# Mutating a minibinder against a DUF6883 protein

The target is a DUF6883 domain-containing protein from Solirubrobacterales.

Target sequence: MSWPPIVGDRLPRAAEAFGITEKLVTYSLNIDHPDGGPKAKGFEQILGITLADVDHLAKTLCREVLDAVITNVRDNAPFGFVCGVRLPVTGLRERSDRVIVIQTAWHLEHADDRPRLVTAYISG

Starting minibinder: MEKPKLLKYFYDKQDELHIFEIEYKGEIWYVWVNENGQLLIFSAGDPYDVTFDSDIEDVKQVIKLVKEVLN

Predicted starting complex, target first:
């Protein structure tokens, strides 16, 4: 994969993506986080996914990111790039008949780095 | 006639989202608007009333307030 990352390419080193469970616990599924709380409410109300389901959501993101295509790239100089990737997620329990697209963002600080999850939220 | 009331608004710089919490008809409505003007709307009082671009009159009233704030 050449540097910088390019819209239309796959996420570099997607199989080695990291920081997923940590970001989900501390931010995206954390109802009490000042910026992440609304996103946690979205996961709960739209997909029935809460902090108790974090291992399920992390596993889903790890699987889905392998084949995902970069849809946007933000220059984060001098700290590399943040790549947007849209991933399908199926809801749980009463929401198991829903599949919705999750916007995710992945930080690549240097060429050949593993992508680190920066954010995940339900999108339109 | 009850009008939507803005409870909270902030701009999430990380994700480039306008985030609203709006009280209307006894419910809390959550509205996220991206920089392209696309909306995600949902309400805590109806777990299946998750949509984008609804024809529902109550949803239209909530969106009206959102548009007034973003003007």
């Amino acid at each position: 994969m050449s540097w910088p990352p390019i819209v239309g390419d796959r996420l570099p080193r997607a199989a080695e993506a990291f920081g997923i469970t940590e970001k989900l616990v501390t931010y995206s599924l954390n109802i009490d986080h000042p910026d992440g709380g609304p996103k946690a409410k979205g996961f709960e109300q739209i997909l029935g996914i809460t902090l108790a389901d974090v291992d399920h959501l992390a596993k889903t993101l790890c699987r889905e990111v392998l084949d995902a295509v970069i849809t946007n790239v933000r220059d984060n100089a001098p700290f590399g790039f943040v790549c947007g990737v849209r991933l399908p997620v199926t809801g749980l329990r009463e929401r198991s008949d829903r599949v919705i697209v999750i916007q995710t963002a992945w930080h690549l600080e240097h060429a050949d780095d593993r992508p680190r999850l920066v954010t995940a939220y339900i999108s339109g | 006639m009850e009008k939507p009331k803005l409870l909270k608004y902030f701009y999430d710089k990380q994700d480039e989202l306008h985030i609203f919490e709006i009280e209307y008809k006894g419910e809390i409505w959550y509205v996220w608007v991206n920089e392209n003007g696309q909306l995600l709307i949902f309400s805590a009082g109806d777990p299946y009333d998750v949509t984008f671009d609804s024809d529902i009159e109550d949803v239209k009233q909530v969106i009206k307030l959102v548009k007034e704030v973003l003007n």

All structures and mutation effects here are computed predictions, not measurements.

## 1. What do Leu17Lys, Phe42His and Pro47Arg do together?

In the binder, Leu17 rests on target Tyr121, Phe42 covers target Lys41, Gly42, Gln45 and Ile46, and Pro47's backbone hydrogen-bonds to target Arg95. The candidate is predicted to bind far worse, with no reliable placement on the target. Making greasy contacts polar may be the cost, though no single mutation can be blamed.

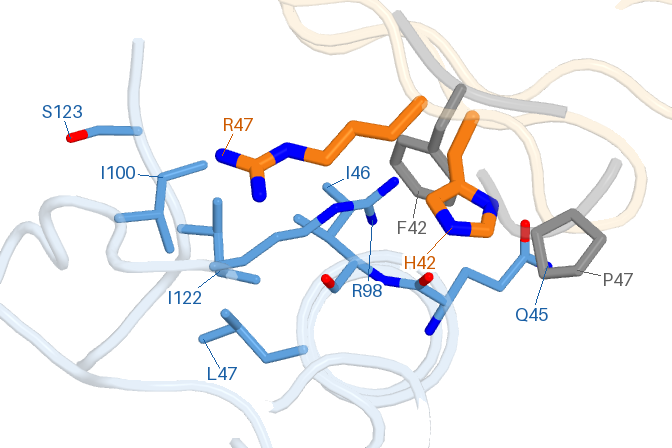
Phe42His and Pro47Arg overlaid on the earlier pose near target Gln45, Ile46 and Ile100, with old side chains gray, new ones orange and target residues blue. Here and below, any dashes link polar atoms that lie close in one sampled model; a bond that most other predictions lack is treated as absent in the text.

## 2. How do Phe10Val, Asp15Met and Leu17Gln fare?

Binder Phe10 lies against target Asp35 and Pro38, and Leu17 against target Tyr121. Binder Asp15 forms a salt bridge with target Lys39, hydrogen-bonds to Thr119 and touches Tyr121. Predicted affinity is much lower, and the binding mode becomes uncertain. Lost charge pairing and reduced hydrophobic cover could both contribute.

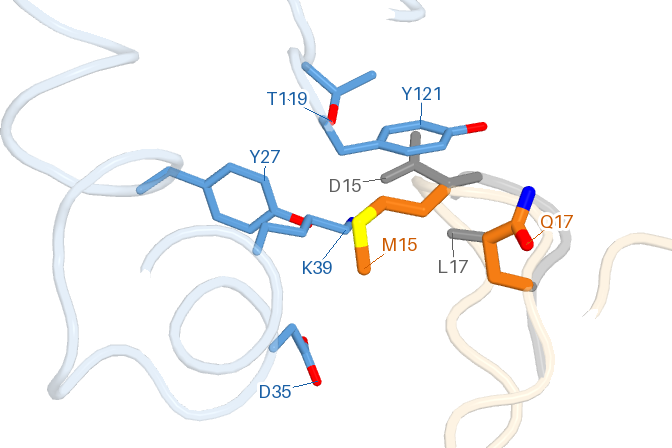
Asp15Met and Leu17Gln on the earlier pose, near target Lys39, Thr119 and Tyr121.

## 3. What happens with Asp15Thr alone?

This changes only the loop aspartate that links target Lys39 and Thr119. The modelled interaction gets much weaker, leaving no dependable pose. Threonine can hydrogen-bond but is uncharged, which suggests that this spot needs a well-placed carboxylate.

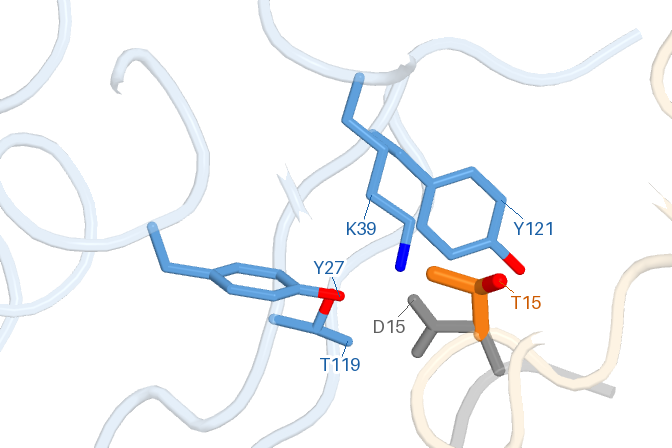
Asp15Thr on the earlier pose, beside target Lys39, Thr119 and Tyr121.

## 4. What does Gln14Asp do next door?

Binder Gln14 hydrogen-bonds to target Tyr27, makes a backbone hydrogen bond with Arg74 and leans on Val118. The mutation is computed to be strongly unfavorable, and the complex is no longer well defined. Aspartate is shorter and charged, so it may not reproduce glutamine's fit.

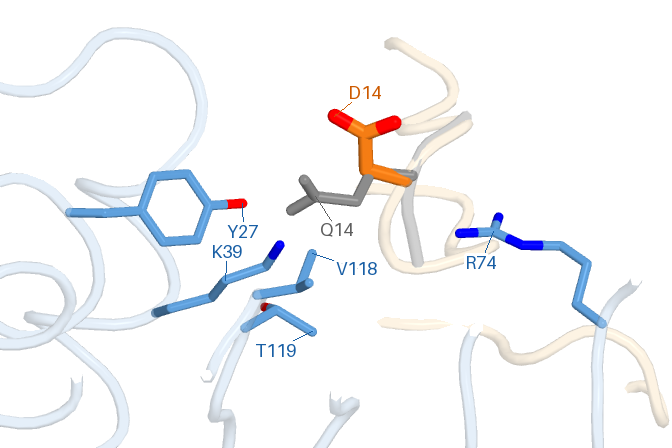
Gln14Asp on the earlier pose, among target Tyr27, Arg74 and Val118.

## 5. And Gln14Glu?

Glutamate matches the length of the glutamine that reaches target Tyr27 and Val118. Predicted affinity is far lower, again without a trustworthy pose. Reach alone is evidently not enough: the starting design may rely on the neutral amide, which can donate hydrogen bonds as well as accept them.

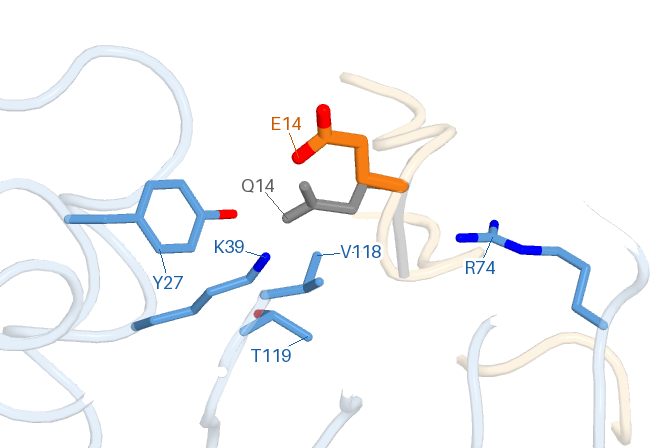
Gln14Glu on the earlier pose, near target Tyr27, Arg74 and Val118.

## 6. How do Gln14Asn, Asp15Glu and Phe52Leu combine?

The first two keep their chemistry but change length, beside target Tyr27 and Lys39 respectively. Binder Phe52 sits on target Ile100 and Gly124. This candidate is predicted to bind much worse and finds no clear position. The loop's polar contacts may need exact distances, although losing the Phe52 ring could also matter.

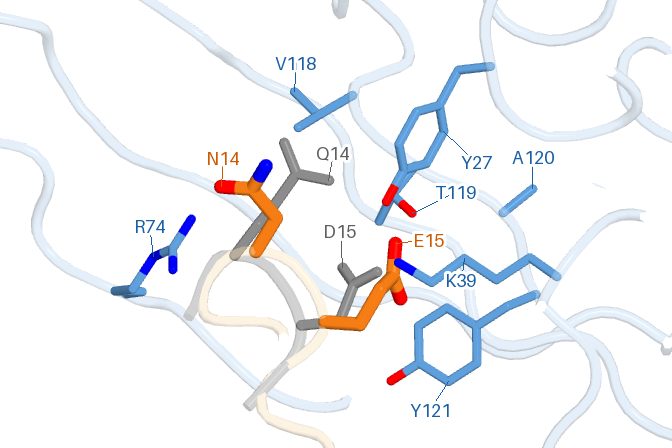
Gln14Asn and Asp15Glu on the earlier pose, with target Tyr27, Lys39 and Thr119.

## 7. What comes of Gln14His with Asp15Ile?

These replace the binder's partners for target Tyr27, Lys39 and Thr119. The modelled interaction weakens sharply, and the docking is too uncertain to read. Isoleucine offers neither a charge nor a side-chain hydrogen bond, a plausible cause whatever histidine does.

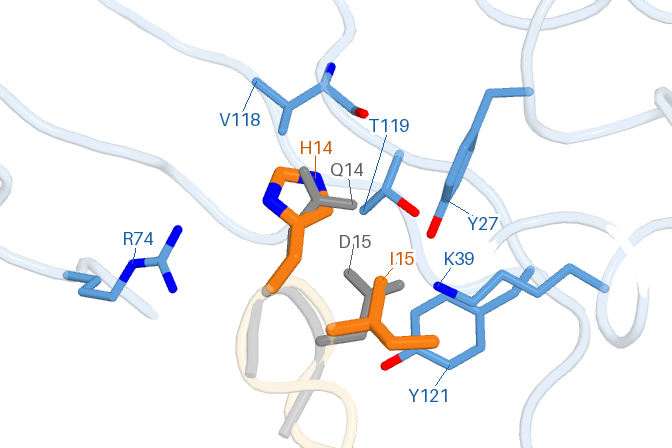
Gln14His and Asp15Ile on the earlier pose, facing target Tyr27, Lys39 and Thr119.

## 8. What about Phe10Leu, Leu40Glu and Ala44Val?

On the target, the binder's Phe10 meets Asp35 and Pro38, Leu40 meets Ile46 and Ile122, and Ala44 makes a backbone hydrogen bond with Gln45. The set is computed to be highly unfavorable, with no convincing pose, so the starting design remains the running best. A charge pressed against isoleucines is one suspect among the three changes.

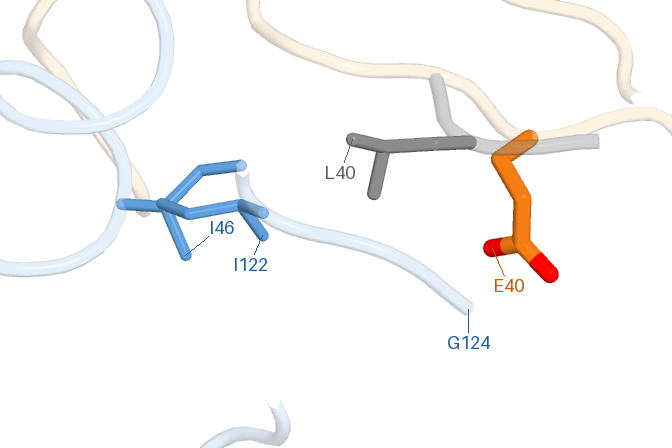
Leu40Glu on the earlier pose, next to target Ile46 and Ile122.

## 9. What does Pro47Tyr change?

Binder Pro47, in an outer position along the sequence of contacting strands, engages the target through a backbone hydrogen bond with Arg95. Predicted affinity is far higher, and this candidate becomes the running best. Tyr47 settles onto target Ile46 and Ile100, while binder Gly45 gains backbone hydrogen bonds with target Gln45 and Arg98. The ring probably buries a hydrophobic patch, and removing proline may free the nearby backbone.

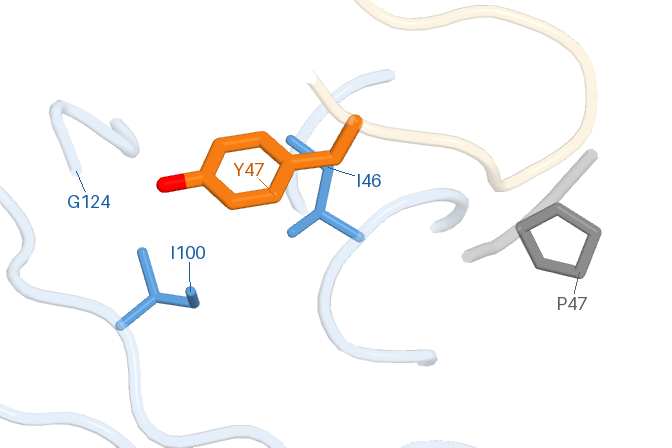
Pro47Tyr with the old binder laid onto the new pose, near target Ile46, Ile100 and Gly124.

## 10. How do Glu21Ile, Asn36Asp and Ala44Gly play out?

In the running best, Glu21 forms a salt bridge with target Lys41, Asn36 has no lasting target contact, and Ala44's backbone bonds to target Gln45. The modelled interaction gets stronger, and all three mutations carry forward.

Ile21 only grazes target Pro38, Asp36 stays clear of the target, and Gly44 keeps the backbone bond. Binder Tyr30 now reaches target Pro38, Trp32 trades contact with target Tyr121 for a hydrogen bond to Ile122's backbone, and Gly45 loses its bond to target Gln45. These shifts do not clearly explain the gain.

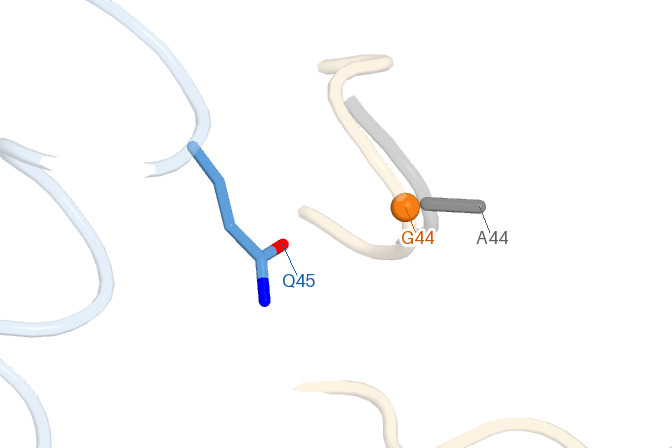
Ala44Gly beside target Gln45.

## 11. What does Gln14Glu do alongside Asp49Ile?

Binder Gln14 now touches target Val118 and makes its backbone bond with Arg74, while Asp49 merely brushes target Ser123 and Gly124. Predicted affinity is essentially unchanged, so neither mutation is kept.

Glu14 retains Val118 but loses Arg74. Ile49 lies against target Gly124, and binder Leu40 picks up target Ile46. Glutamate may be tolerated here because Gln14 had already stopped bonding to Tyr27, or Ile49 may offset its cost.

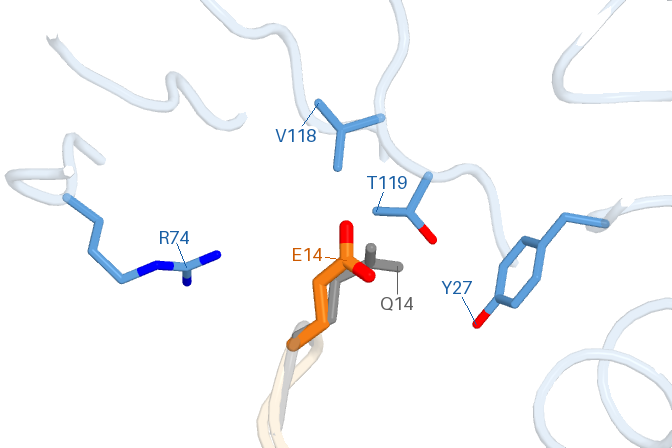
Gln14Glu with target Tyr27, Arg74 and Val118.

## 12. How does Asp15Phe fare?

Binder Asp15 still pairs with target Lys39, bonds to Thr119 and touches Tyr121. With phenylalanine, the binder is predicted to bind far worse and has no settled pose. As with threonine, the likely problem is the missing carboxylate, which a ring near Tyr121 apparently cannot replace.

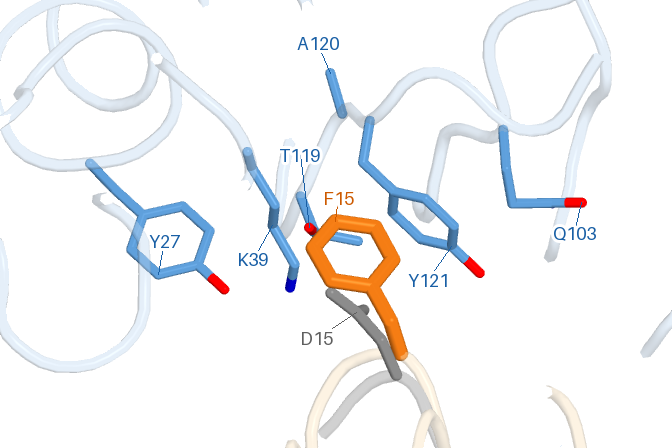
Asp15Phe on the earlier pose, near target Lys39, Thr119 and Tyr121.

## 13. What does the hydroxyl of Phe42Tyr do?

Binder Phe42 lies along a target helix, across Lys41, Gly42, Gln45 and Ile46. The mutation is computed to be strongly unfavorable. Tyr42 hydrogen-bonds to the backbone of target Pro38 but loses Gln45, and binder Trp32 shifts from target Pro38 toward Tyr121 and Ile122. Burying a hydroxyl against this helix may cost more than the new bond repays.

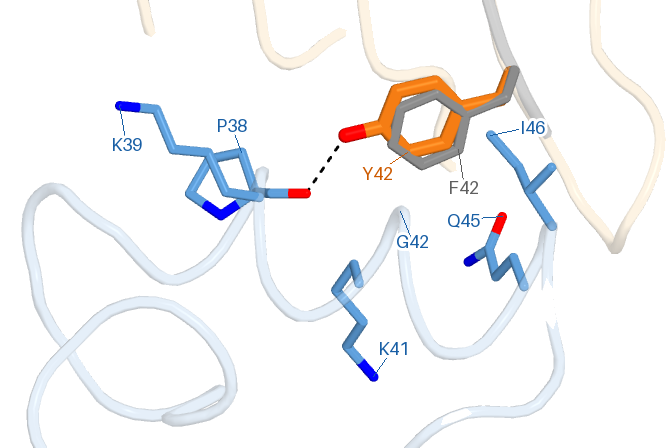
Phe42Tyr against target Pro38, Lys41, Gly42 and Ile46.

## 14. What happens when Trp32Phe joins Asp49Ile?

Binder Trp32 rests on target Pro38 and Lys39 and hydrogen-bonds to Ile122's backbone, while Asp49 skims target Ser123 and Gly124. The pair is predicted to bind better and becomes the running best.

Phe32 keeps Pro38 and Lys39 but gives up the hydrogen bond. Ile49 again meets target Gly124, and binder Leu40 again gains target Ile46. Closer hydrophobic packing may explain the result, but neither mutation is tested alone.

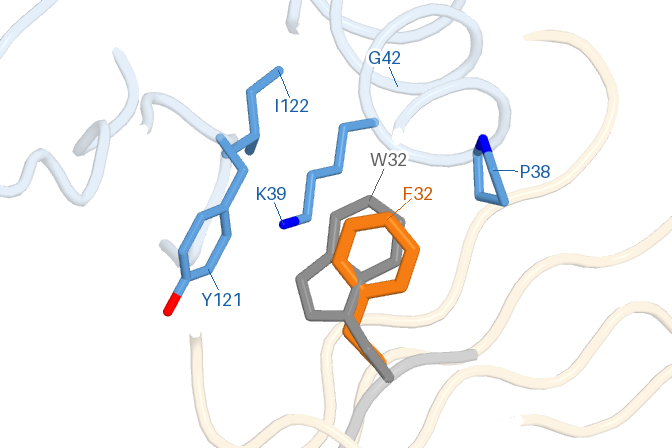
Trp32Phe near target Pro38, Lys39 and Ile122.

## 15. How does Phe10Leu pair with Phe42Tyr?

Binder Phe10 covers target Asp35 and Pro38, and Phe42 spans the target helix from Lys41 to Ile46. Predicted affinity is lower. Leu10 loses Pro38 and only skims target Pro34 and Asp35. Tyr42 keeps the helix contacts and bonds to the backbones of target Pro38 and Gly42. Thinner packing at position 10 and the buried hydroxyl could each contribute.

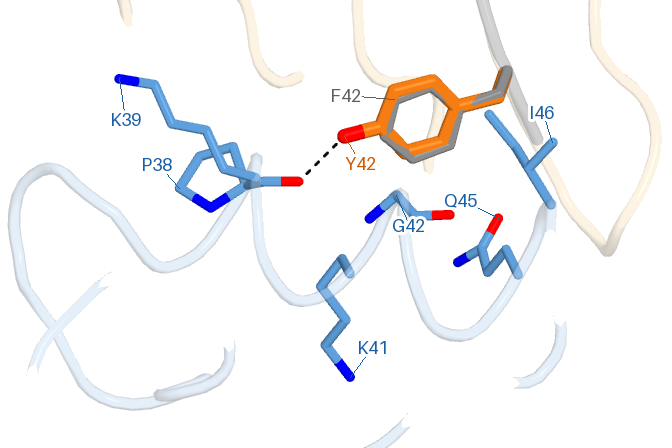
Phe42Tyr with target Pro38, Gly42, Gln45 and Ile46.

## 16. What do Phe10Ile, Leu17Asp and Phe42Tyr add up to?

These alter the binder's contacts with target Asp35 and Pro38, with Tyr121, and with the helix around Gly42. The modelled interaction gets far weaker, and no credible pose remains. Aspartate is probably a poor substitute for leucine against Tyr121's ring, but the other mutations may share the blame.

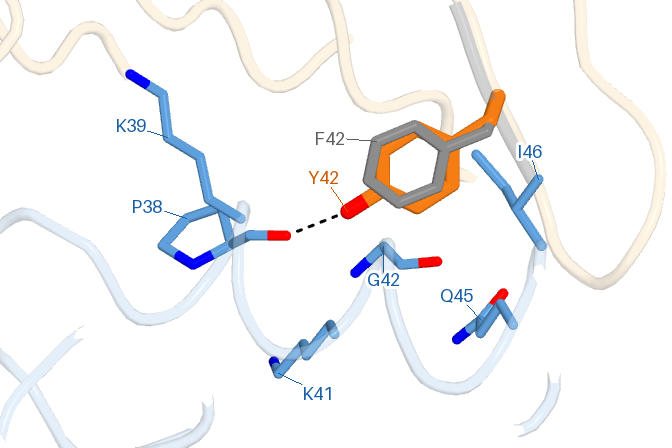
Phe42Tyr on the earlier pose, near target Pro38, Lys41 and Gly42.

## What does this target want from a binder?

The overall best is candidate 14, which carries Glu21Ile, Trp32Phe, Asn36Asp, Ala44Gly, Pro47Tyr and Asp49Ile. It is predicted to bind far better than the starting design, with a confidently modelled interface.

Final sequence: MEKPKLLKYFYDKQDELHIFIIEYKGEIWYVFVNEDGQLLIFSGGDYYIVTFDSDIEDVKQVIKLVKEVLN

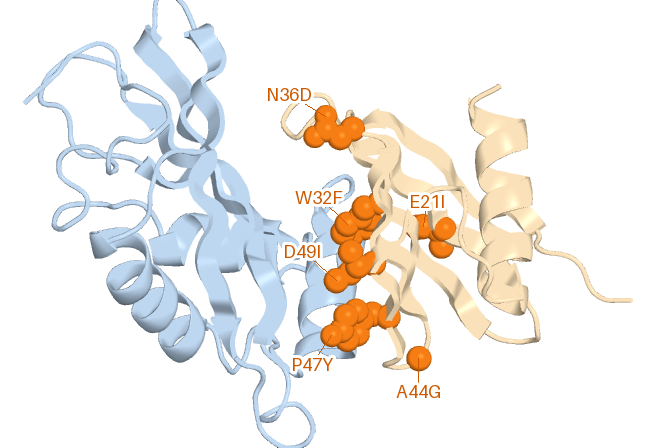
The final complex, with the target pale blue, the binder pale orange and side chains that differ from the start as orange spheres.

The predictions favor a hydrophobic sheet laid against the target helix from Pro38 to Ile46. The binder's Phe10, Ile19, Tyr30 and Phe32 gather around target Pro38, Phe42 covers target Gly42, and Leu40 meets target Ile46 and Ile122. The clearest single gain is tyrosine at position 47, over target Ile46, Arg98 and Ile100. Nearby, binder Gly44 and Gly45 make backbone hydrogen bonds, and Ile49 rests on target Gly124.

The polar anchor is binder Asp15, paired with target Lys39 and Thr119 and supported by binder Asp12, which engages target Lys39 and Tyr27. Beside it, Leu17 covers target Tyr121, and glutamine is the safest choice at position 14.

The predictions argue against replacing Asp15 or adding a hydroxyl to Phe42. Smaller side chains at position 10 and polar ones at 17 or 40 also look unfavorable, though that evidence comes only from combined mutations.